Sequence variants of a minibinder against a DUF4258 domain-containing protein

The binder covers a patch of β-strands, together with neighbouring helical and loop residues, on a DUF4258 domain-containing protein from Pseudomonadota. This surface combines two tryptophans and a methionine with polar and charged side chains, many of them basic.

Target sequence: MSEVFTSARFGKRVWLTDHALAAMKKRGVTLAEVEVLIEQGAYLGNGKDDGWLFRRFDGRADNLVCAAVTNRQAIVVKTIMINWREREEA

Starting design (94 residues): SERERRRVRAILDQLEEQIEANDLDSEDVYNIVAMSVNRRSRLGRRALRAARAGRDAARRDPRRYTARSHLRALLRWHDRGGRVSARTFLRLFQ

This is the structural model for those sequences.
Amino acid sequence: MSEVFTSARFGKRVWLTDHALAAMKKRGVTLAEVEVLIEQGAYLGNGKDDGWLFRRFDGRADNLVCAAVTNRQAIVVKTIMINWREREEA
Amino acid sequence: SERERRRVRAILDQLEEQIEANDLDSEDVYNIVAMSVNRRSRLGRRALRAARAGRDAARRDPRRYTARSHLRALLRWHDRGGRVSARTFLRLFQ
């Protein structure tokens, strides 16, 4: 697990799991894009510890989605995905 | 309930649509199921256990237990009413 940066938006340190780092490499997602995703993405959660972050990136043909974050003392990114549709209200 | 059964199927269908685009692995399949199911429902808890069993198998033997085979096993599990134990679930990879 690697610290990436301190988020001004969340007031917390941001960490990537080893799986999230591998997902970034596999899917061609940069740390700069992850920083923008965390700071500017639409956050979909319910006030609990888990959430999704979504943002369209103009320079990409795909959508970037942060699949899962644990939002407690730190933000922990569990995985990163591309071409993922935003969750619809059920 | 039928609502929860449809919820679980929708999760699996979205995974199927995205497997190639994301080059998903079994860890992704597990994480997405875990974040998406209603853990207060019996079916949601069983789906989580099945997804975890597949992830654990893939960690031990990734050549045999791929994301595609994991997802197919989950679809078979769902078609059988979602009632198969974690131990029996691994037989669905065959």

In the starting design, helix 1 lies against target Trp84 and Arg85, while helix 2 runs from target His19 past Met81 to Trp52. All structures and outcomes come from computational prediction, with no assay behind them. Mutations are always in the binder, and each variant is built from, and compared with, the best design so far.

(1) N22E, D28N and S36P are combined. Binder Asn22 contacts target Arg27, Met81 and Ile82; Asp28 forms a salt bridge with target Arg27 and hydrogen bonds with His19 and Thr79; Ser36 grazes target Trp52. The variant is predicted to bind worse. The pose shifts, Asn28 hydrogen-bonds to target Arg27 and Thr79, and the salt bridge passes to Glu22, possibly a poorer place for the charge.

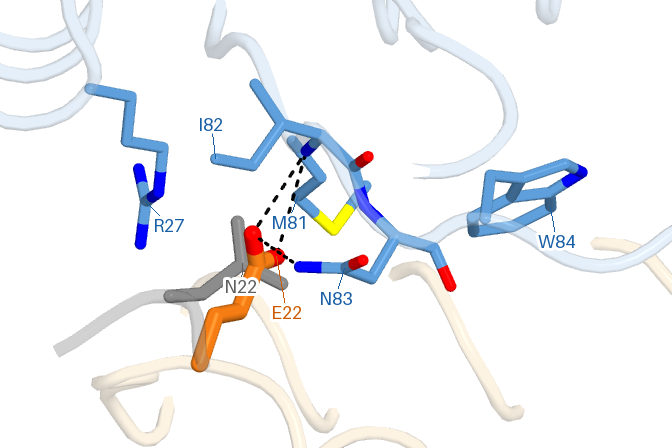
N22E beside target Arg27, Met81 and Ile82, with the old side chain gray, the new one orange and target residues blue. In every panel, a dashed line is a polar contact in that particular model; only those that persist from model to model count as bonds in the text.

(2) A21K and D28P alter Ala21, at the edge of target Ile82 and Asn83, and Asp28, the partner of target Arg27. Predicted affinity decreases sharply, and no reliable pose emerges. Proline removes the carboxylate and may also distort helix 2.

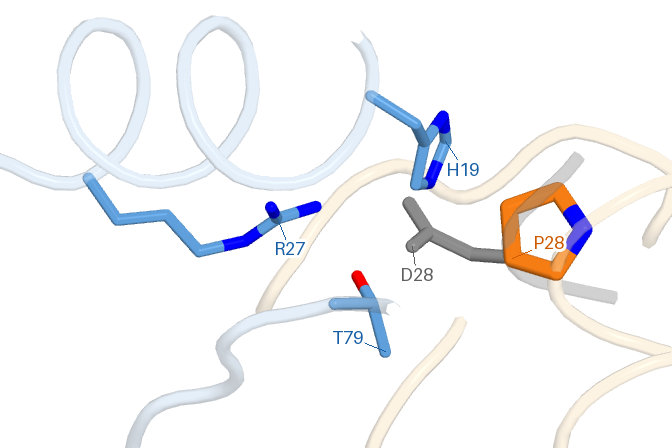
D28P with target His19, Arg27 and Thr79.

(3) A21E, D23N and D28T change the same two positions plus Asp23, which rests on target Lys26. The variant comes out far behind in the prediction, with its placement uncertain. Threonine, short and uncharged, probably cannot reproduce the bonds of Asp28.

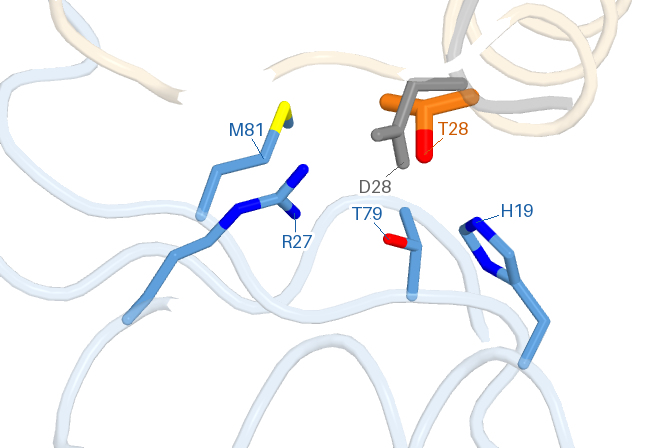
D28T laid onto the earlier design's pose, with target His19, Arg27 and Thr79.

(4) A34R and M35K replace Ala34, which has no stable contact, and Met35, which lies against target Asp50, Trp52 and Ala68. The pair is predicted to be strongly beneficial and is carried forward. Both new side chains form salt bridges with target Asp50, and Lys35 adds hydrogen bonds to target Asn46, Trp52, Val69 and Thr70. Charge complementarity is a likely reason, although the two contributions cannot be separated.

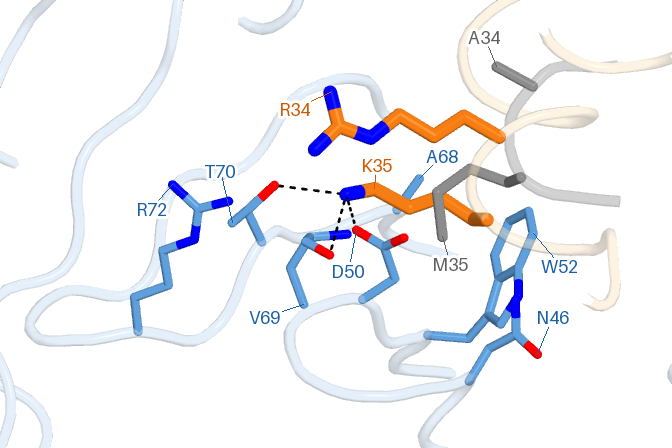
M35K and A34R with target Asn46, Asp50, Trp52 and Thr70.

(5) N22W, S36Y and R39Q affect Asn22, beside target Arg27, Met81 and Ile82; Ser36, now hydrogen-bonded to target Arg87; and Arg39, paired with target Asp50. This combination is predicted to bind far worse. It cannot be placed with confidence, and either added bulk or the loss of a salt bridge could be responsible.

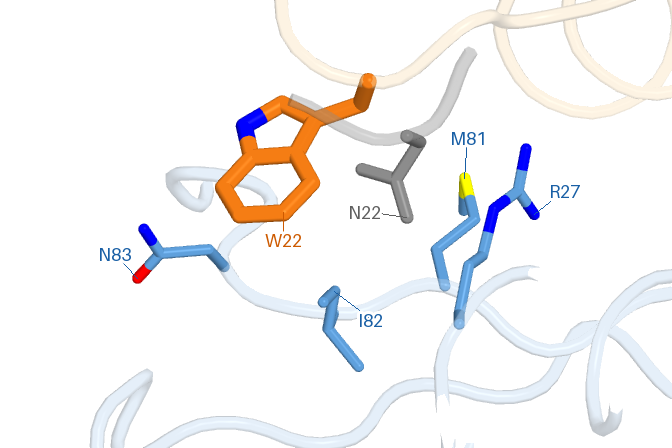
N22W with target Arg27, Met81 and Ile82.

(6) Q18I, R34A and R39H replace Gln18, which touches target Trp84 and the Asn83 backbone, and two arginines paired with target Asp50. Predicted affinity decreases. Ile18 lies against target Met81 and Trp84, but the backbone hydrogen bond and both salt bridges disappear, which probably outweighs the new packing.

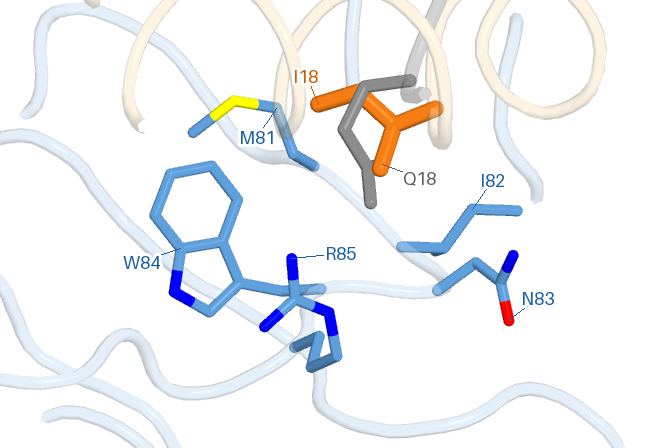
Q18I with target Met81, Asn83 and Trp84.

(7) D28Y and R34Y put tyrosines in place of Asp28, bonded to target Arg27 and Thr79, and Arg34, paired with target Asp50. The mutations are predicted to be highly deleterious. No dependable pose results, plausibly because two separate charge pairs go at once.

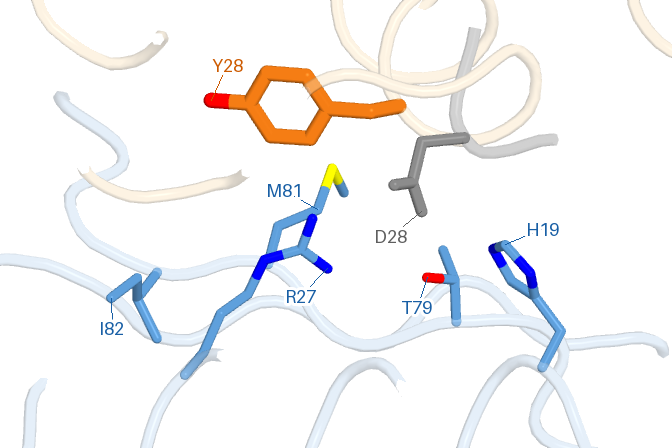
D28Y with target His19, Arg27 and Thr79.

(8) Q14W, L24W and E27Q change Gln14, which contacts target Trp84, Arg85 and Arg87; Leu24, which skims target Arg27; and Glu27, which rests on target His19. In the prediction, the variant falls far behind. Trp14 keeps its neighbours but lacks the hydrogen bond to target Arg87, Trp24 reaches target Met81, and Gln27 stays on target His19. Binder Arg7 also loses its bond to target Asn46, but these modest changes do not explain so large a drop.

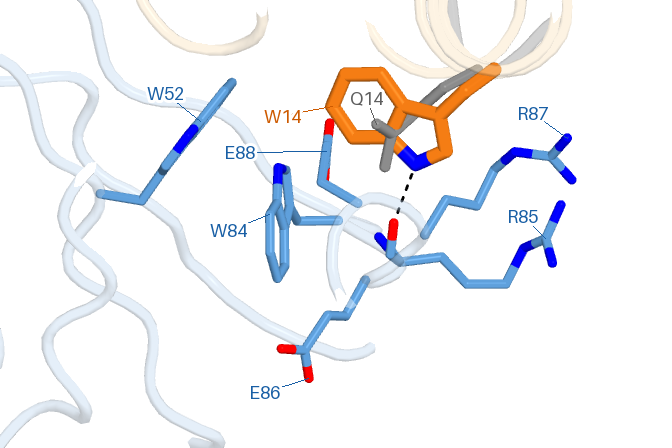
Q14W with target Trp84, Arg85 and Arg87.

(9) E17K, D28L and R39E replace residues that form salt bridges with target Arg85, Arg27 and Asp50, respectively. Predicted affinity decreases steeply, and the binding mode is unresolved. Both charge reversals would put like charges together, while leucine offers target Arg27 no polar partner.

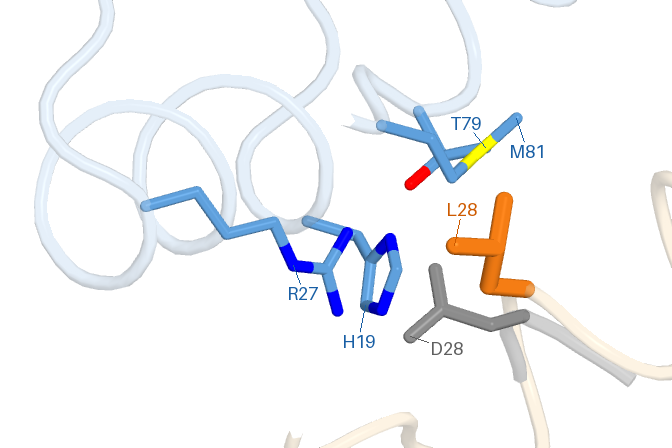
D28L laid onto the earlier design's pose, with target His19, Arg27 and Thr79.

(10) L24W and I32L alter Leu24, marginally in contact with target Arg27, and Ile32, seated against target Trp52, Met81 and Trp84. The variant is predicted to bind much worse and has no well-defined pose. It shares L24W with variant 8, suggesting that tryptophan is too bulky here, although neither variant isolates it.

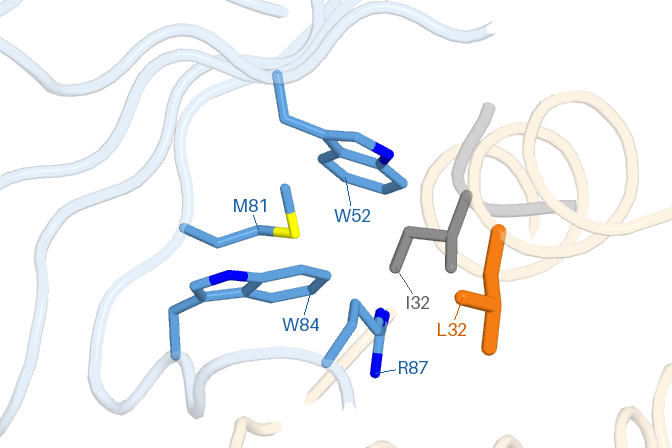
I32L with target Trp52, Met81 and Trp84.

(11) N31L, I32F and K35M all lie in helix 2. Asn31 only brushes target His19, Lys78 and Thr79; Ile32 meets target Trp52, Met81 and Trp84; Lys35 makes polar bonds around target Asp50. The variant comes out ahead in the prediction and becomes the best design so far. Leu31 packs against target Lys78 and Thr79, Phe32 against target Trp52 and Met81, and Met35 against a patch including target Trp52, Ala68 and Val69. Nonpolar packing apparently more than repays the lysine's lost bonds, perhaps because binder Arg34 and Arg39 still pair with target Asp50.

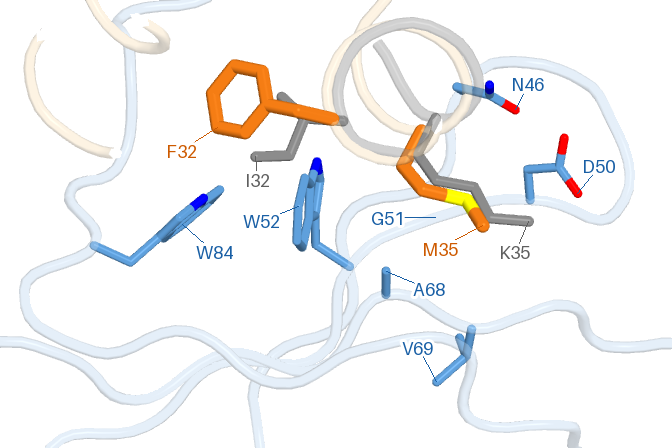
K35M and I32F with target Asp50, Trp52, Ala68 and Trp84.

(12) N22L and F32L replace Asn22, which hydrogen-bonds to the backbone of target Ile82, and Phe32, which lies on target Trp52 and Met81. The pair is predicted to be deleterious. Leu22 touches target Ile82 without that bond, and Leu32 keeps both neighbours and adds target Trp84. The missing hydrogen bond, the missing ring or both may account for the result.

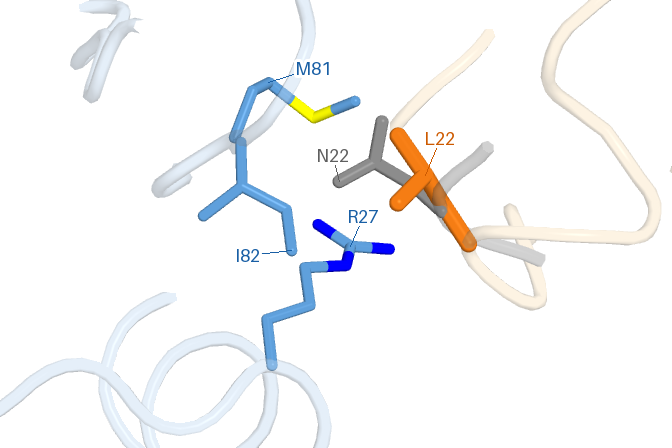
N22L with target Arg27, Met81 and Ile82.

(13) R3V and F32I change Arg3, which scarcely reaches target Ala90, and Phe32, on target Trp52 and Met81. Predicted affinity decreases. Val3 makes no lasting contact, while Ile32 meets target Trp52, Met81 and Trp84. Since position 3 is peripheral, losing the aromatic ring is the likelier cause.

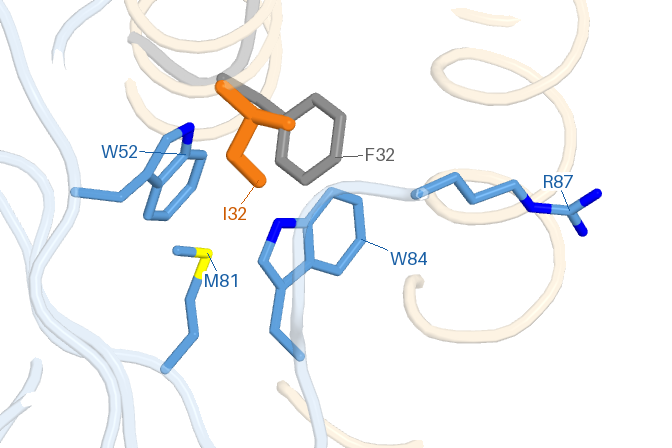
F32I with target Trp52, Met81 and Trp84.

(14) Q18M, M35N and F93Y replace Gln18, on target Asn83 and Trp84; Met35, on the patch around target Trp52; and Phe93, which has no consistent contact. Together they are predicted to be neutral and are not kept. Met18 packs against target Met81, Asn83 and Trp84, Asn35 hydrogen-bonds to the backbone of target Gly51 and Val69, and Tyr93 stays unengaged. Packing and hydrogen bonding are traded in opposite directions and may balance.

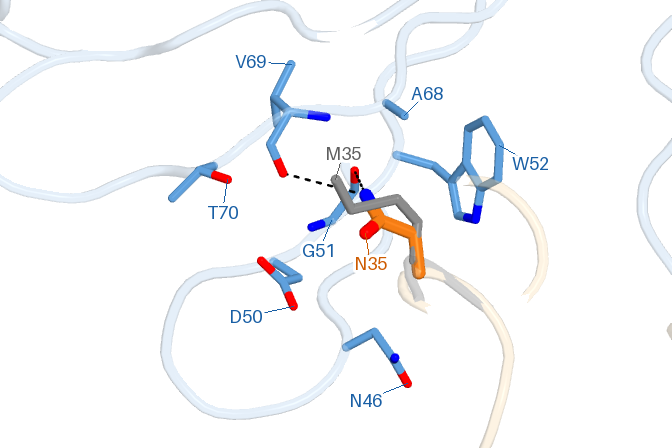
M35N with target Gly51, Trp52 and Val69.

(15) R3K, N22Y and L24V affect the peripheral Arg3; Asn22, against target Arg27, Met81 and Ile82; and Leu24, now on target Met81. Predicted affinity is essentially unchanged, and the best design so far stands. Lys3 remains peripheral, Tyr22 keeps the bond to the backbone of target Ile82, and Val24 still meets target Met81, so preserved contacts probably explain the tolerance.

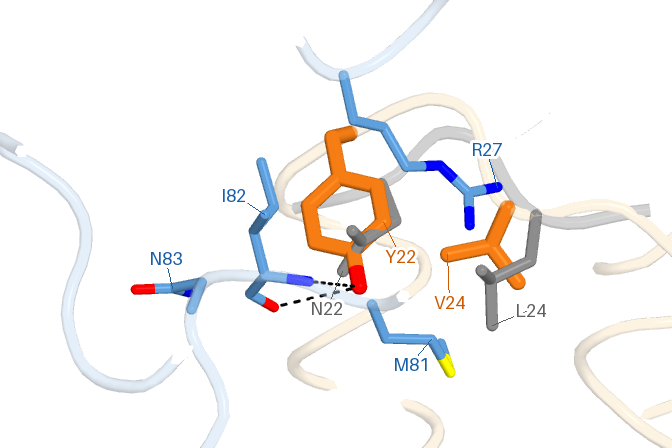
N22Y and L24V with target Arg27, Met81 and Ile82.

(16) Q14Y and D28W replace Gln14, bonded to target Arg85 and Arg87, and Asp28, bonded to target His19, Arg27 and Thr79. The prediction puts this variant far behind. Tyr14 lies along target Trp84, Arg85 and Arg87, while Trp28 touches only target Met81. Loss of the aspartate's polar network is the likely main cost.

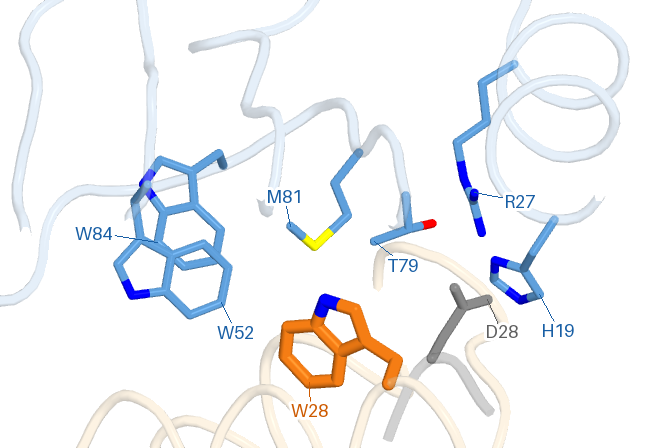
D28W with target His19, Arg27, Thr79 and Met81.

(17) A10L, D23F and M35R change Ala10, which grazes target Arg87; Asp23, now salt-bridged to target Lys26; and Met35, on the patch around target Trp52. The variant is predicted to bind worse. Leu10 makes little contact, Phe23 keeps only a backbone hydrogen bond to target Lys26, and Arg35 pairs with target Asp50. That gain may not offset the lost salt bridge and the separation of binder Gln14 from target Arg85.

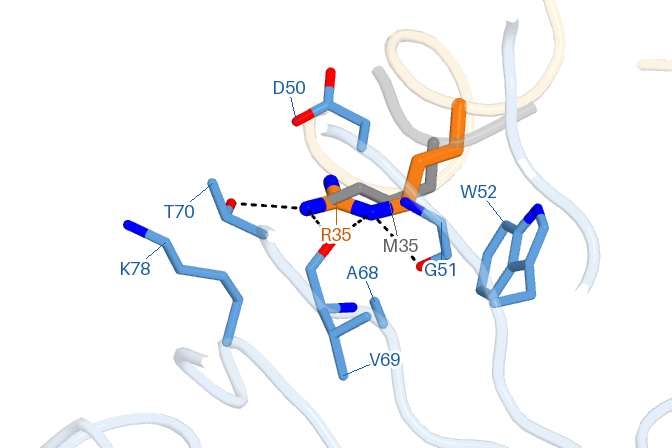
M35R with target Asp50, Trp52, Ala68 and Thr70.

The best design overall is variant 11, which differs from the start by N31L, I32F and A34R, position 35 having returned to methionine. It is predicted to bind far better than the starting design, with a confidently modelled interface.

Final design: SERERRRVRAILDQLEEQIEANDLDSEDVYLFVRMSVNRRSRLGRRALRAARAGRDAARRDPRRYTARSHLRALLRWHDRGGRVSARTFLRLFQ

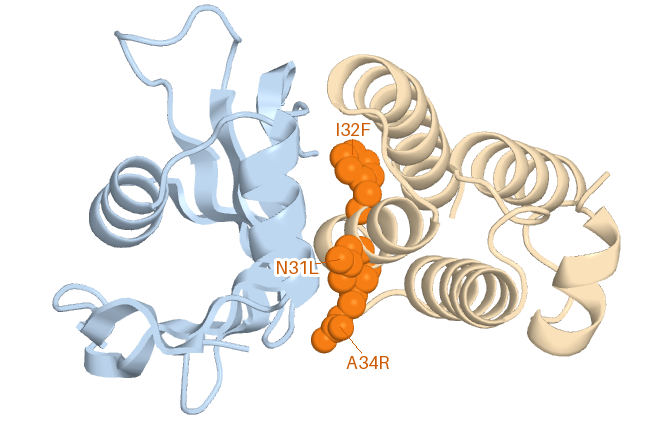
The final complex, with the target pale blue, the binder pale orange and side chains that differ from the start as orange spheres.

The predictions favor a nonpolar centre flanked by complementary charges, although every preference is inferred from combined mutations. At the centre, they favor leucine at binder position 31 against target Lys78 and Thr79, and phenylalanine at 32 against target Trp52 and Met81. Position 35 appears more adaptable, accepting methionine for packing or, in suitable combinations, lysine or asparagine for polar bonds. On one flank, binder Asp28 and Asp23 meet target Arg27 and Lys26; on the other, binder Arg34 and Arg39 meet target Asp50. Along helix 1, the favored design uses Gln14 and Glu17 to engage target Arg87 and Arg85, and position 22 seems best filled by asparagine or tyrosine, which hydrogen-bond to the backbone of target Ile82. The predictions argue against large aromatics at binder position 14, tryptophan at 24, removing the arginines at 34 and 39 and, most consistently, replacing Asp28.